Designing a minibinder against the addiction module toxin RelE

Target, RelE: MTFNIDFDERAFKEWKNLDKTIRDQFKKKLRKLQHNPYTGATRLHGDLAGCFKIKLRASGFRLIYKVIDEEIVIWGIAVGKRERSNVYNIASERMR

Starting binder: SRERVDAIRRSPPFRARMPFAVQVLMEAEDSGRAPSPAVRLVEREYDRFVAGLEALEAAADAQ

Here is the predicted structure of the unmutated complex.
């Protein structure tokens, strides 16, 4: 079973603003999640309970996402850094 | 209302109609080449969806 990738439309704007190198690094991790979205996944808590993150260690970019099992979709909620855009706060606002 | 906007944002009818739209657009963006007619159709439908969400959000905020 292979999950599809989708984004909140605001998150897709953030995705398109990334450098291609950063997008390629995320795509490599997303391809693994598409085959097994829960194995090795980093679960979030609090306002983002039920969501997960992908963190790119070198660049500090994070992608916050949710798994929608009934639609077979990995749904991107927000993309950015903690420091500059505070991606966790942005994702929390979108999930309210 | 805000709940209505969020429901449309996650709506199965759009995803059922264009289930691979975002994946298609992601690959086209990374290619760096001019979009094909098929990709342009996907872009137009996606932009229409986004514009509809933005209009509903603006109407909800005006209340």
């Amino acid at each position: 079973m292979t999950f599809n990738i989708d984004f909140d439309e605001r998150a897709f704007k953030e995705w398109k603003n990334l450098d291609k190198t950063i997008r390629d690094q995320f795509k490599k991790k997303l391809r693994k999640l598409q085959h097994n979205p829960y194995t090795g996944a980093t679960r979030l808590h609090g306002d983002l309970a039920g969501c997960f993150k992908i963190k790119l260690r070198a660049s500090g970019f994070r992608l916050i996402y949710k798994v929608i099992d009934e639609e077979i979709v990995i749904w991107g909620i927000a993309v950015g850094k903690r420091e500059r855009s505070n991606v966790y706060n942005i994702a929390s606002e979108r999930m309210r | 209302s805000r709940e209505r906007v969020d429901a449309i944002r996650r709506s199965p009818p759009f995803r059922a109609r264009m289930p691979f739209a975002v994946q298609v657009l992601m690959e086209a963006e990374d290619s760096g080449r001019a979009p094909s007619p098929a990709v342009r159709l996907v872009e137009r439908e996606y932009d229409r969806f986004v514009a509809g969400l933005e209009a509903l959000e603006a109407a909800a905020d005006a209340q």

All structures and binding outcomes described here were computed, not measured.

1. The first swap was Leu53His, at a leucine in binder helix 3 that rested against target Glu9. The variant ranked far lower, and the starting binder remained the parent sequence. No reliable binding pose emerged, so contacts could not explain the drop; histidine may have been a poor substitute for leucine's nonpolar surface.

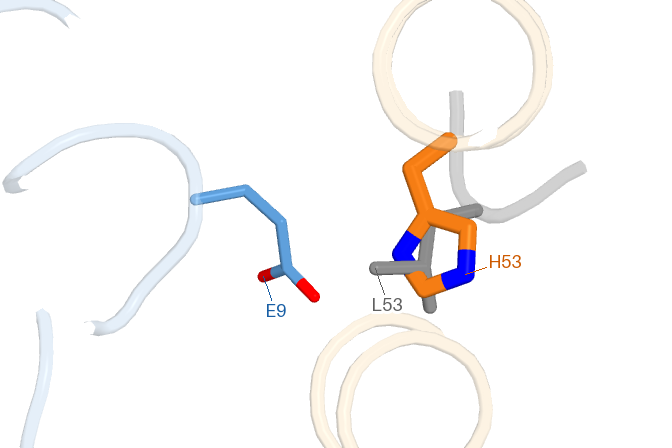
Leu53His beside target Glu9, with the old side chain gray, the new one orange and the target blue. In every panel, a dashed line is a polar contact in that particular model; some don't hold up in repeat predictions, and the text doesn't count them.

2. This step combined Ser1Gln, Val22Thr and Glu54Asp. Binder Ser1 had no lasting contact, Val22 in helix 2 lay against target Asp6, Phe7 and Phe12, and Glu54 in helix 3 paired with target Lys13. Predicted affinity decreased sharply, and the set was dropped. The binder could not be placed confidently. A hydroxyl beside two aromatic rings and a shortened acid were both plausible causes.

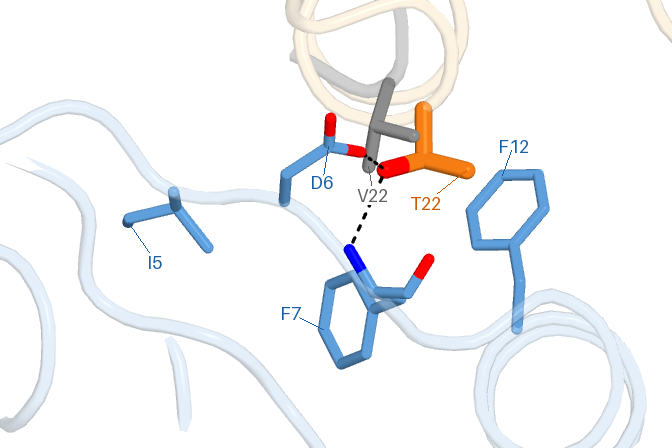
Val22Thr near target Asp6, Phe7 and Phe12.

3. Arg4Leu, Glu29Asp, Val42Ile and Tyr46Phe came together. Binder Arg4 and Val42 had no steady partners, Glu29 in helix 2 grazed target Arg23, and Tyr46 in helix 3 touched target Phe12. The variant came out behind in the prediction and was discarded. Asp29 formed salt bridges with target Arg23 and Lys27, and Phe46 met target Glu9 and Phe12. Packing lost elsewhere, on target Asn4 and between binder Val22 and target Asp6, may have offset this.

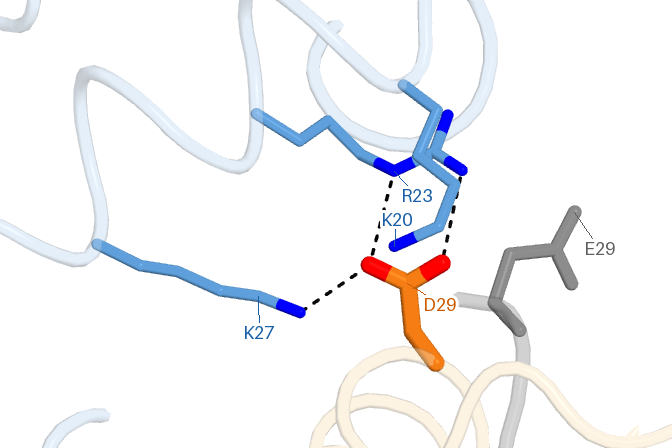
Glu29Asp facing target Lys20, Arg23 and Lys27.

4. The next swaps were Pro19Arg in helix 2 and Val39Ile, Arg48Glu and Leu53Tyr in helix 3. Of the old residues, only Leu53 steadily touched the target, at Glu9. This design ranked higher and became the parent sequence. Arg19 made a backbone hydrogen bond with target Asp6 and a salt bridge with target Glu71, while Tyr53 only brushed Glu9. A positive charge plausibly suited those acids, although no swap was isolated.

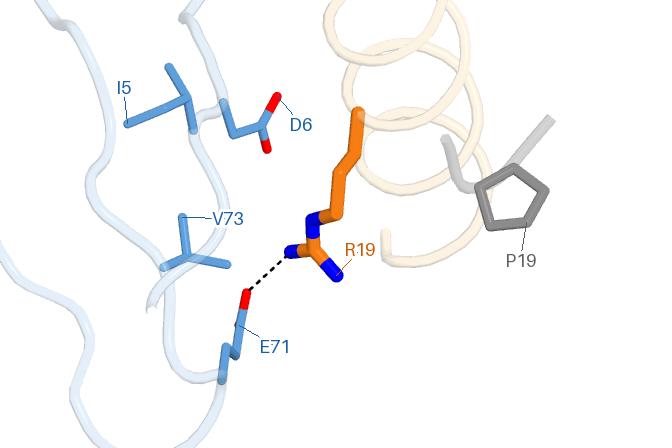
Pro19Arg near target Asp6, Glu71 and Val73, with the old binder laid onto the new pose.

5. Tyr46Leu alone replaced the binder ring that leaned on target Phe12. It was predicted to be helpful and was carried forward. Leu46 kept that contact, and binder Glu57 gained a salt bridge with target Arg10. A smaller, wholly nonpolar side chain may have let helix 3 settle more favorably.

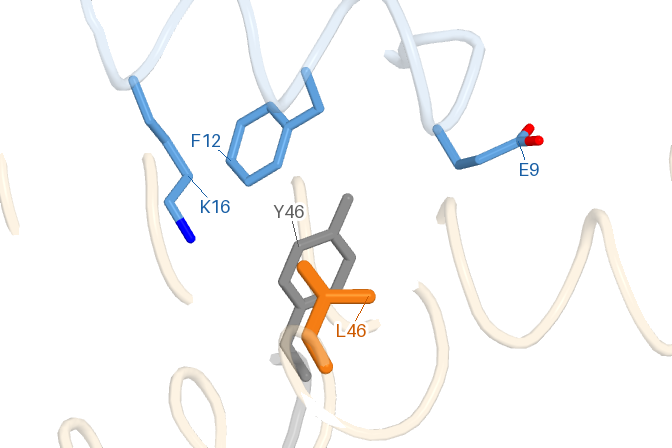
Tyr46Leu beside target Glu9, Phe12 and Lys16.

6. Leu25Tyr, Glu43Asn and Glu57Ala altered a helix 2 leucine touching target Phe12 and two helix 3 glutamates paired with target Lys16 and Arg10, respectively. The variant ranked worse, leaving the parent sequence in place. Tyr25 reached both Phe12 and Lys16, but Asn43 and Ala57 held no steady contacts. Losing two salt bridges probably cost more than the larger ring supplied.

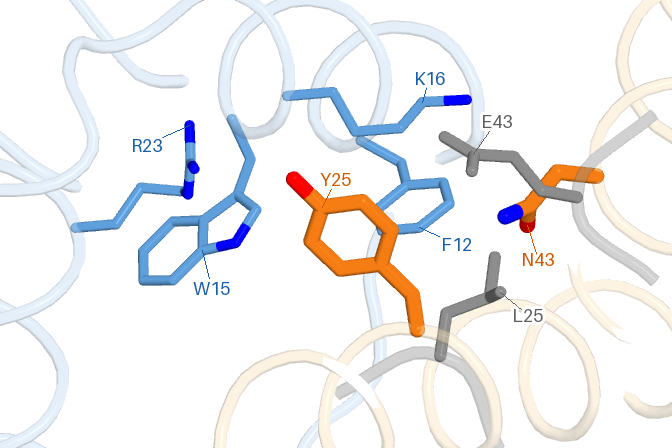
Leu25Tyr and Glu43Asn near target Phe12, Trp15 and Lys16.

7. This step introduced Arg9Val, Arg10Gln, Asp30Glu and Asp47Glu. In binder helix 1, Arg9 had paired with target Glu9, and Arg10 had hydrogen-bonded to the backbone of target Arg96. Binder Asp30 had bridged to target Lys27 and Arg31, and binder Asp47 to target Lys16. The set was predicted to be very harmful and was rejected. Without a trustworthy pose, the cause stayed uncertain, though disturbing several charge pairs at once was a likely contributor.

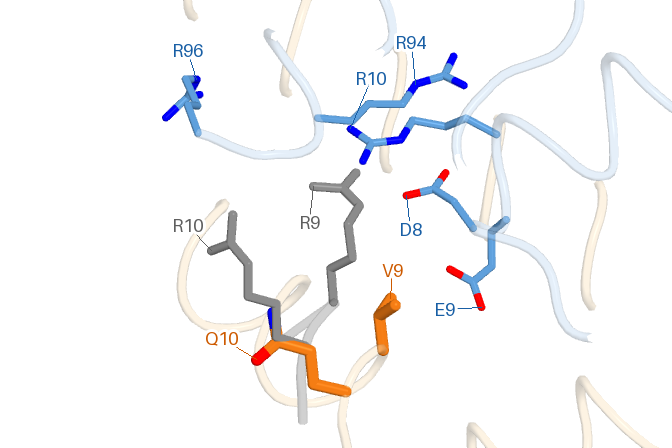
Arg9Val and Arg10Gln near target Glu9, Arg10 and Arg96.

8. Val22Ile added one carbon to the binder side chain nestled against target Phe7 and Phe12. Predicted affinity decreased steeply, so valine stayed. Ile22 touched the same two rings, while binder Asp30 lost its salt bridge to target Arg31. The contacts hardly explained so large a drop; the site may have been sensitive to exact shape.

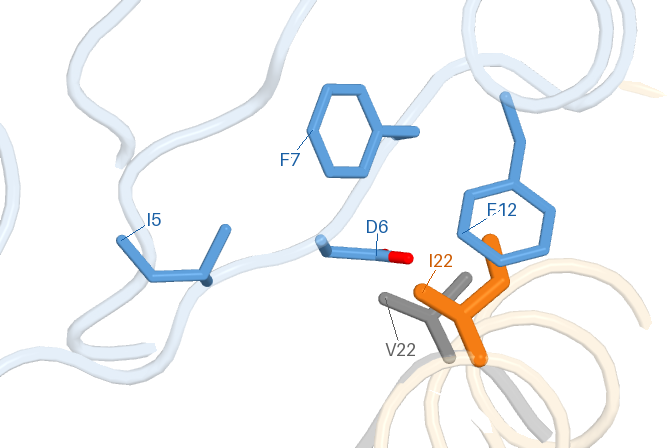
Val22Ile beside target Phe7 and Phe12.

9. Val22Tyr, Met26Gln, Glu43Tyr and Leu46Trp were made together. Binder Val22 and Leu46 had shared target Phe12, Met26 in helix 2 had lain against target Ile5, Trp15 and Lys27, and Glu43 had paired with target Lys16. The design came out far behind in the prediction and was set aside. No dependable complex was found. Bulky rings and a polar amide may have spoiled the fit to this largely hydrophobic patch.

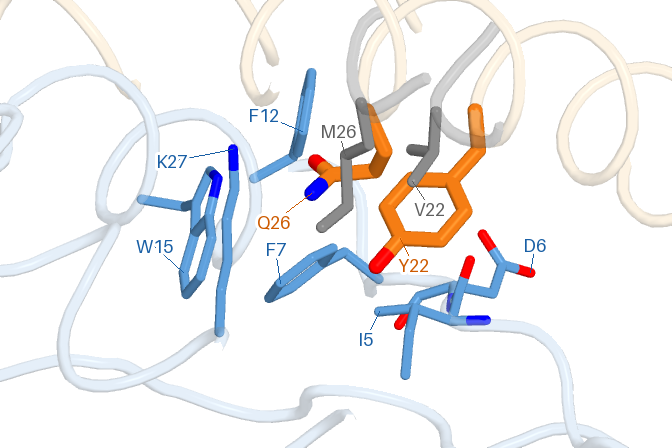
Met26Gln and Val22Tyr laid onto the earlier design's pose, near target Phe7, Phe12 and Trp15.

10. Arg19Lys, Glu29Tyr and Leu46Trp followed. In the parent sequence, Arg19 touched target Asp6 and Val73, Glu29 bridged to target Arg23 and Lys27, and Leu46 met target Phe12. This variant ranked much worse and was not kept. Lys19 only skimmed Asp6, Tyr29 traded the salt bridges for packing on target Phe12 and Lys16, and Trp46 lay on target Glu9 instead of Phe12. Lost charge pairing and crowding could both have contributed.

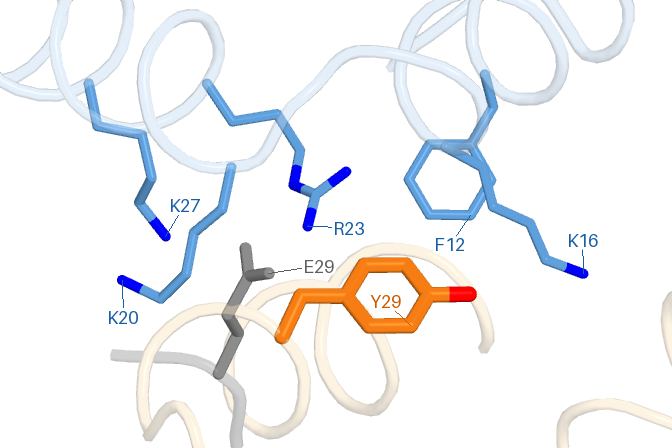
Glu29Tyr among target Phe12, Lys16, Arg23 and Lys27.

11. Val22Arg put a long, charged side chain where valine contacted target Phe7 and Phe12. It ranked lower, and the parent sequence stood. Arg22 formed a salt bridge with target Asp6, hydrogen-bonded to the Phe7 backbone and still touched Phe12. However, binder Phe14 and Met18 lost their packing on target Glu9, suggesting that the new bonds came at the expense of the surrounding fit.

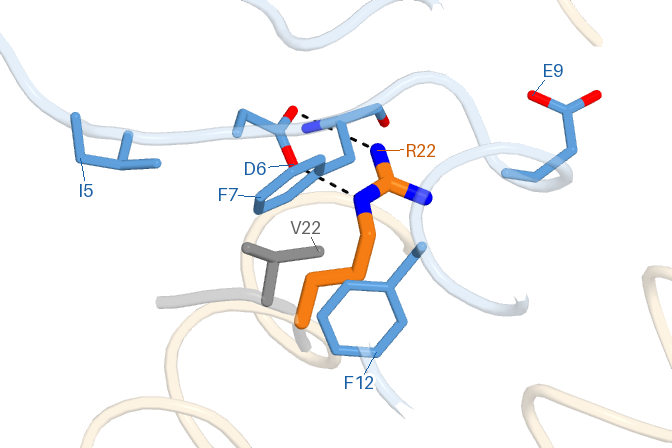
Val22Arg near target Asp6, Phe7 and Phe12.

12. Glu29Asp, now alone, shortened the binder acid paired with target Arg23 and Lys27. Predicted affinity increased, and the swap joined the parent sequence. Asp29 kept both salt bridges and added a backbone hydrogen bond with target Lys20, despite lying near the like charge of target Asp24. The shorter chain may have seated helix 2 more snugly. Its different showing in step 3 presumably reflected the accompanying swaps or the earlier background.

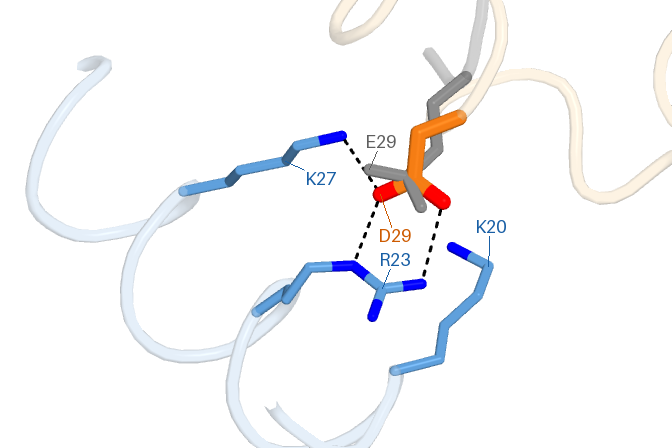
Glu29Asp beside target Lys20, Arg23 and Lys27.

13. Tyr53Leu restored the original residue where the binder's tyrosine now rested on target Glu9. The swap was predicted to be harmless but no real gain, so Tyr53 remained. Leu53 made only glancing contact with Glu9. The position apparently accepted either residue, which suggested that tyrosine was not the main source of the gain in step 4.

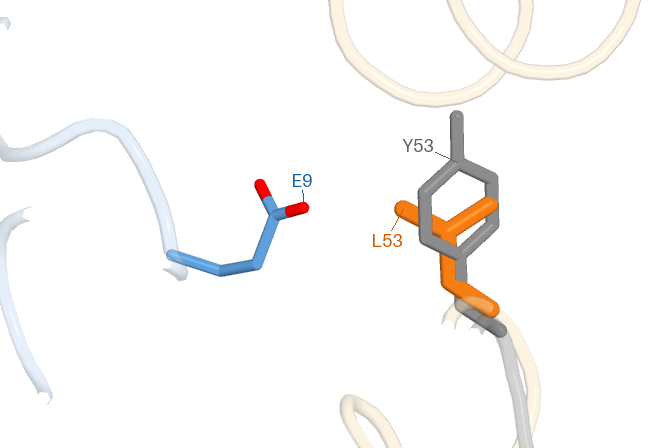
Tyr53Leu next to target Glu9.

14. This step combined Ala21Phe, Asp29Glu and Leu46Phe. Binder Ala21 in helix 2 had no regular partner, Asp29 engaged target Lys20, Arg23 and Lys27, and Leu46 touched target Phe12. The trio came out ahead in the prediction and was adopted. Phe46 spread across target Phe12, Lys13 and Lys16, Phe21 grazed Phe12, and Glu29 retained both salt bridges. Binder Met18 and Met26 also gained contact with Phe12. Fuller burial of that ring may have outweighed the reversal of step 12, though no single swap could be credited.

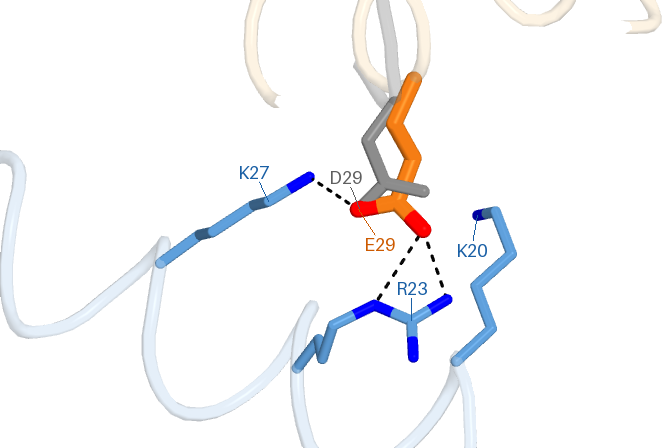
Asp29Glu facing target Lys20, Arg23 and Lys27.

15. Asp30Asn removed the charge from a helix 2 residue paired with target Lys27. Predicted affinity was essentially unchanged, and Asp30 was retained. Asn30 hydrogen-bonded to the same lysine. A neutral partner may have sufficed because binder Glu29 still supplied a negative charge nearby.

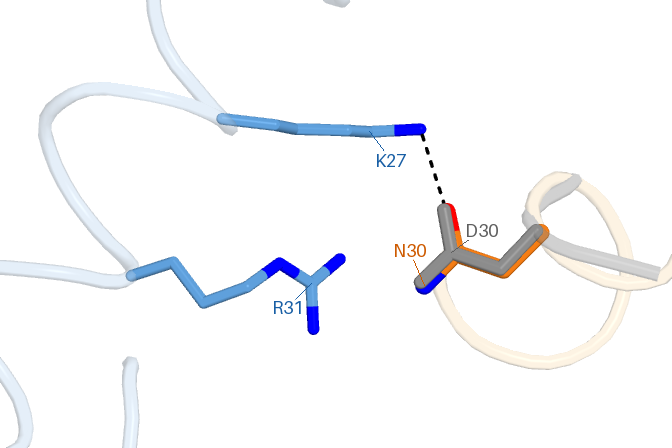
Asp30Asn near target Lys27 and Arg31.

16. Val50Asn placed an amide in helix 3 where valine had pressed against target Glu9. The variant ranked about level with the parent sequence, which was kept. Asn50 lightly touched target Glu9, Arg10 and Lys13, and binder Glu54 lost its salt bridge to Lys13. These charged surroundings probably made a polar residue tolerable.

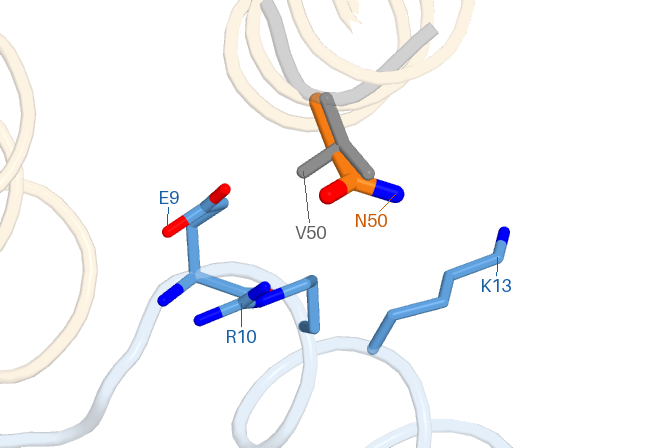
Val50Asn among target Glu9, Arg10 and Lys13.

The best design overall came from step 14 and ranked far higher than the start. It carried Pro19Arg, Ala21Phe, Val39Ile, Tyr46Phe, Arg48Glu and Leu53Tyr.

Final binder: SRERVDAIRRSPPFRARMRFFVQVLMEAEDSGRAPSPAIRLVEREFDEFVAGYEALEAAADAQ

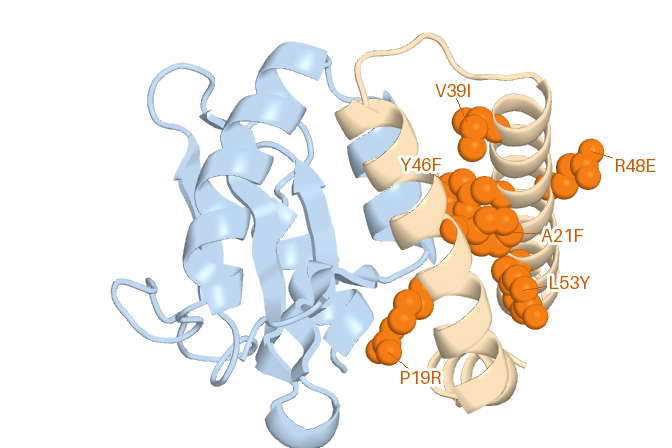
The final complex, with the target pale blue, the binder pale orange and side chains that differ from the start as orange spheres.

The predictions favored a hydrophobic center around target Phe7, Phe12 and Trp15, built from binder Met18, Val22, Leu25, Met26 and Phe46. Position 22 was especially demanding: valine outranked both isoleucine and arginine in single swaps. At position 46, leucine outranked tyrosine and phenylalanine belonged to the best design, whereas tryptophan appeared only in combinations that ranked far lower.

Around that center, the predictions favored complementary charges. Binder arginines at 9, 15 and 19 faced the target acids Asp6, Asp8, Glu9 and Glu71. An acid at binder position 29 met target Arg23 and Lys27, and binder Glu54 and Glu57 met target Lys13 and Arg10. Binder positions 30 and 50 tolerated asparagine, and position 53 accepted leucine or tyrosine. The predictions disfavored histidine at 53, extra bulk at 22, and combinations that removed several salt bridges at once.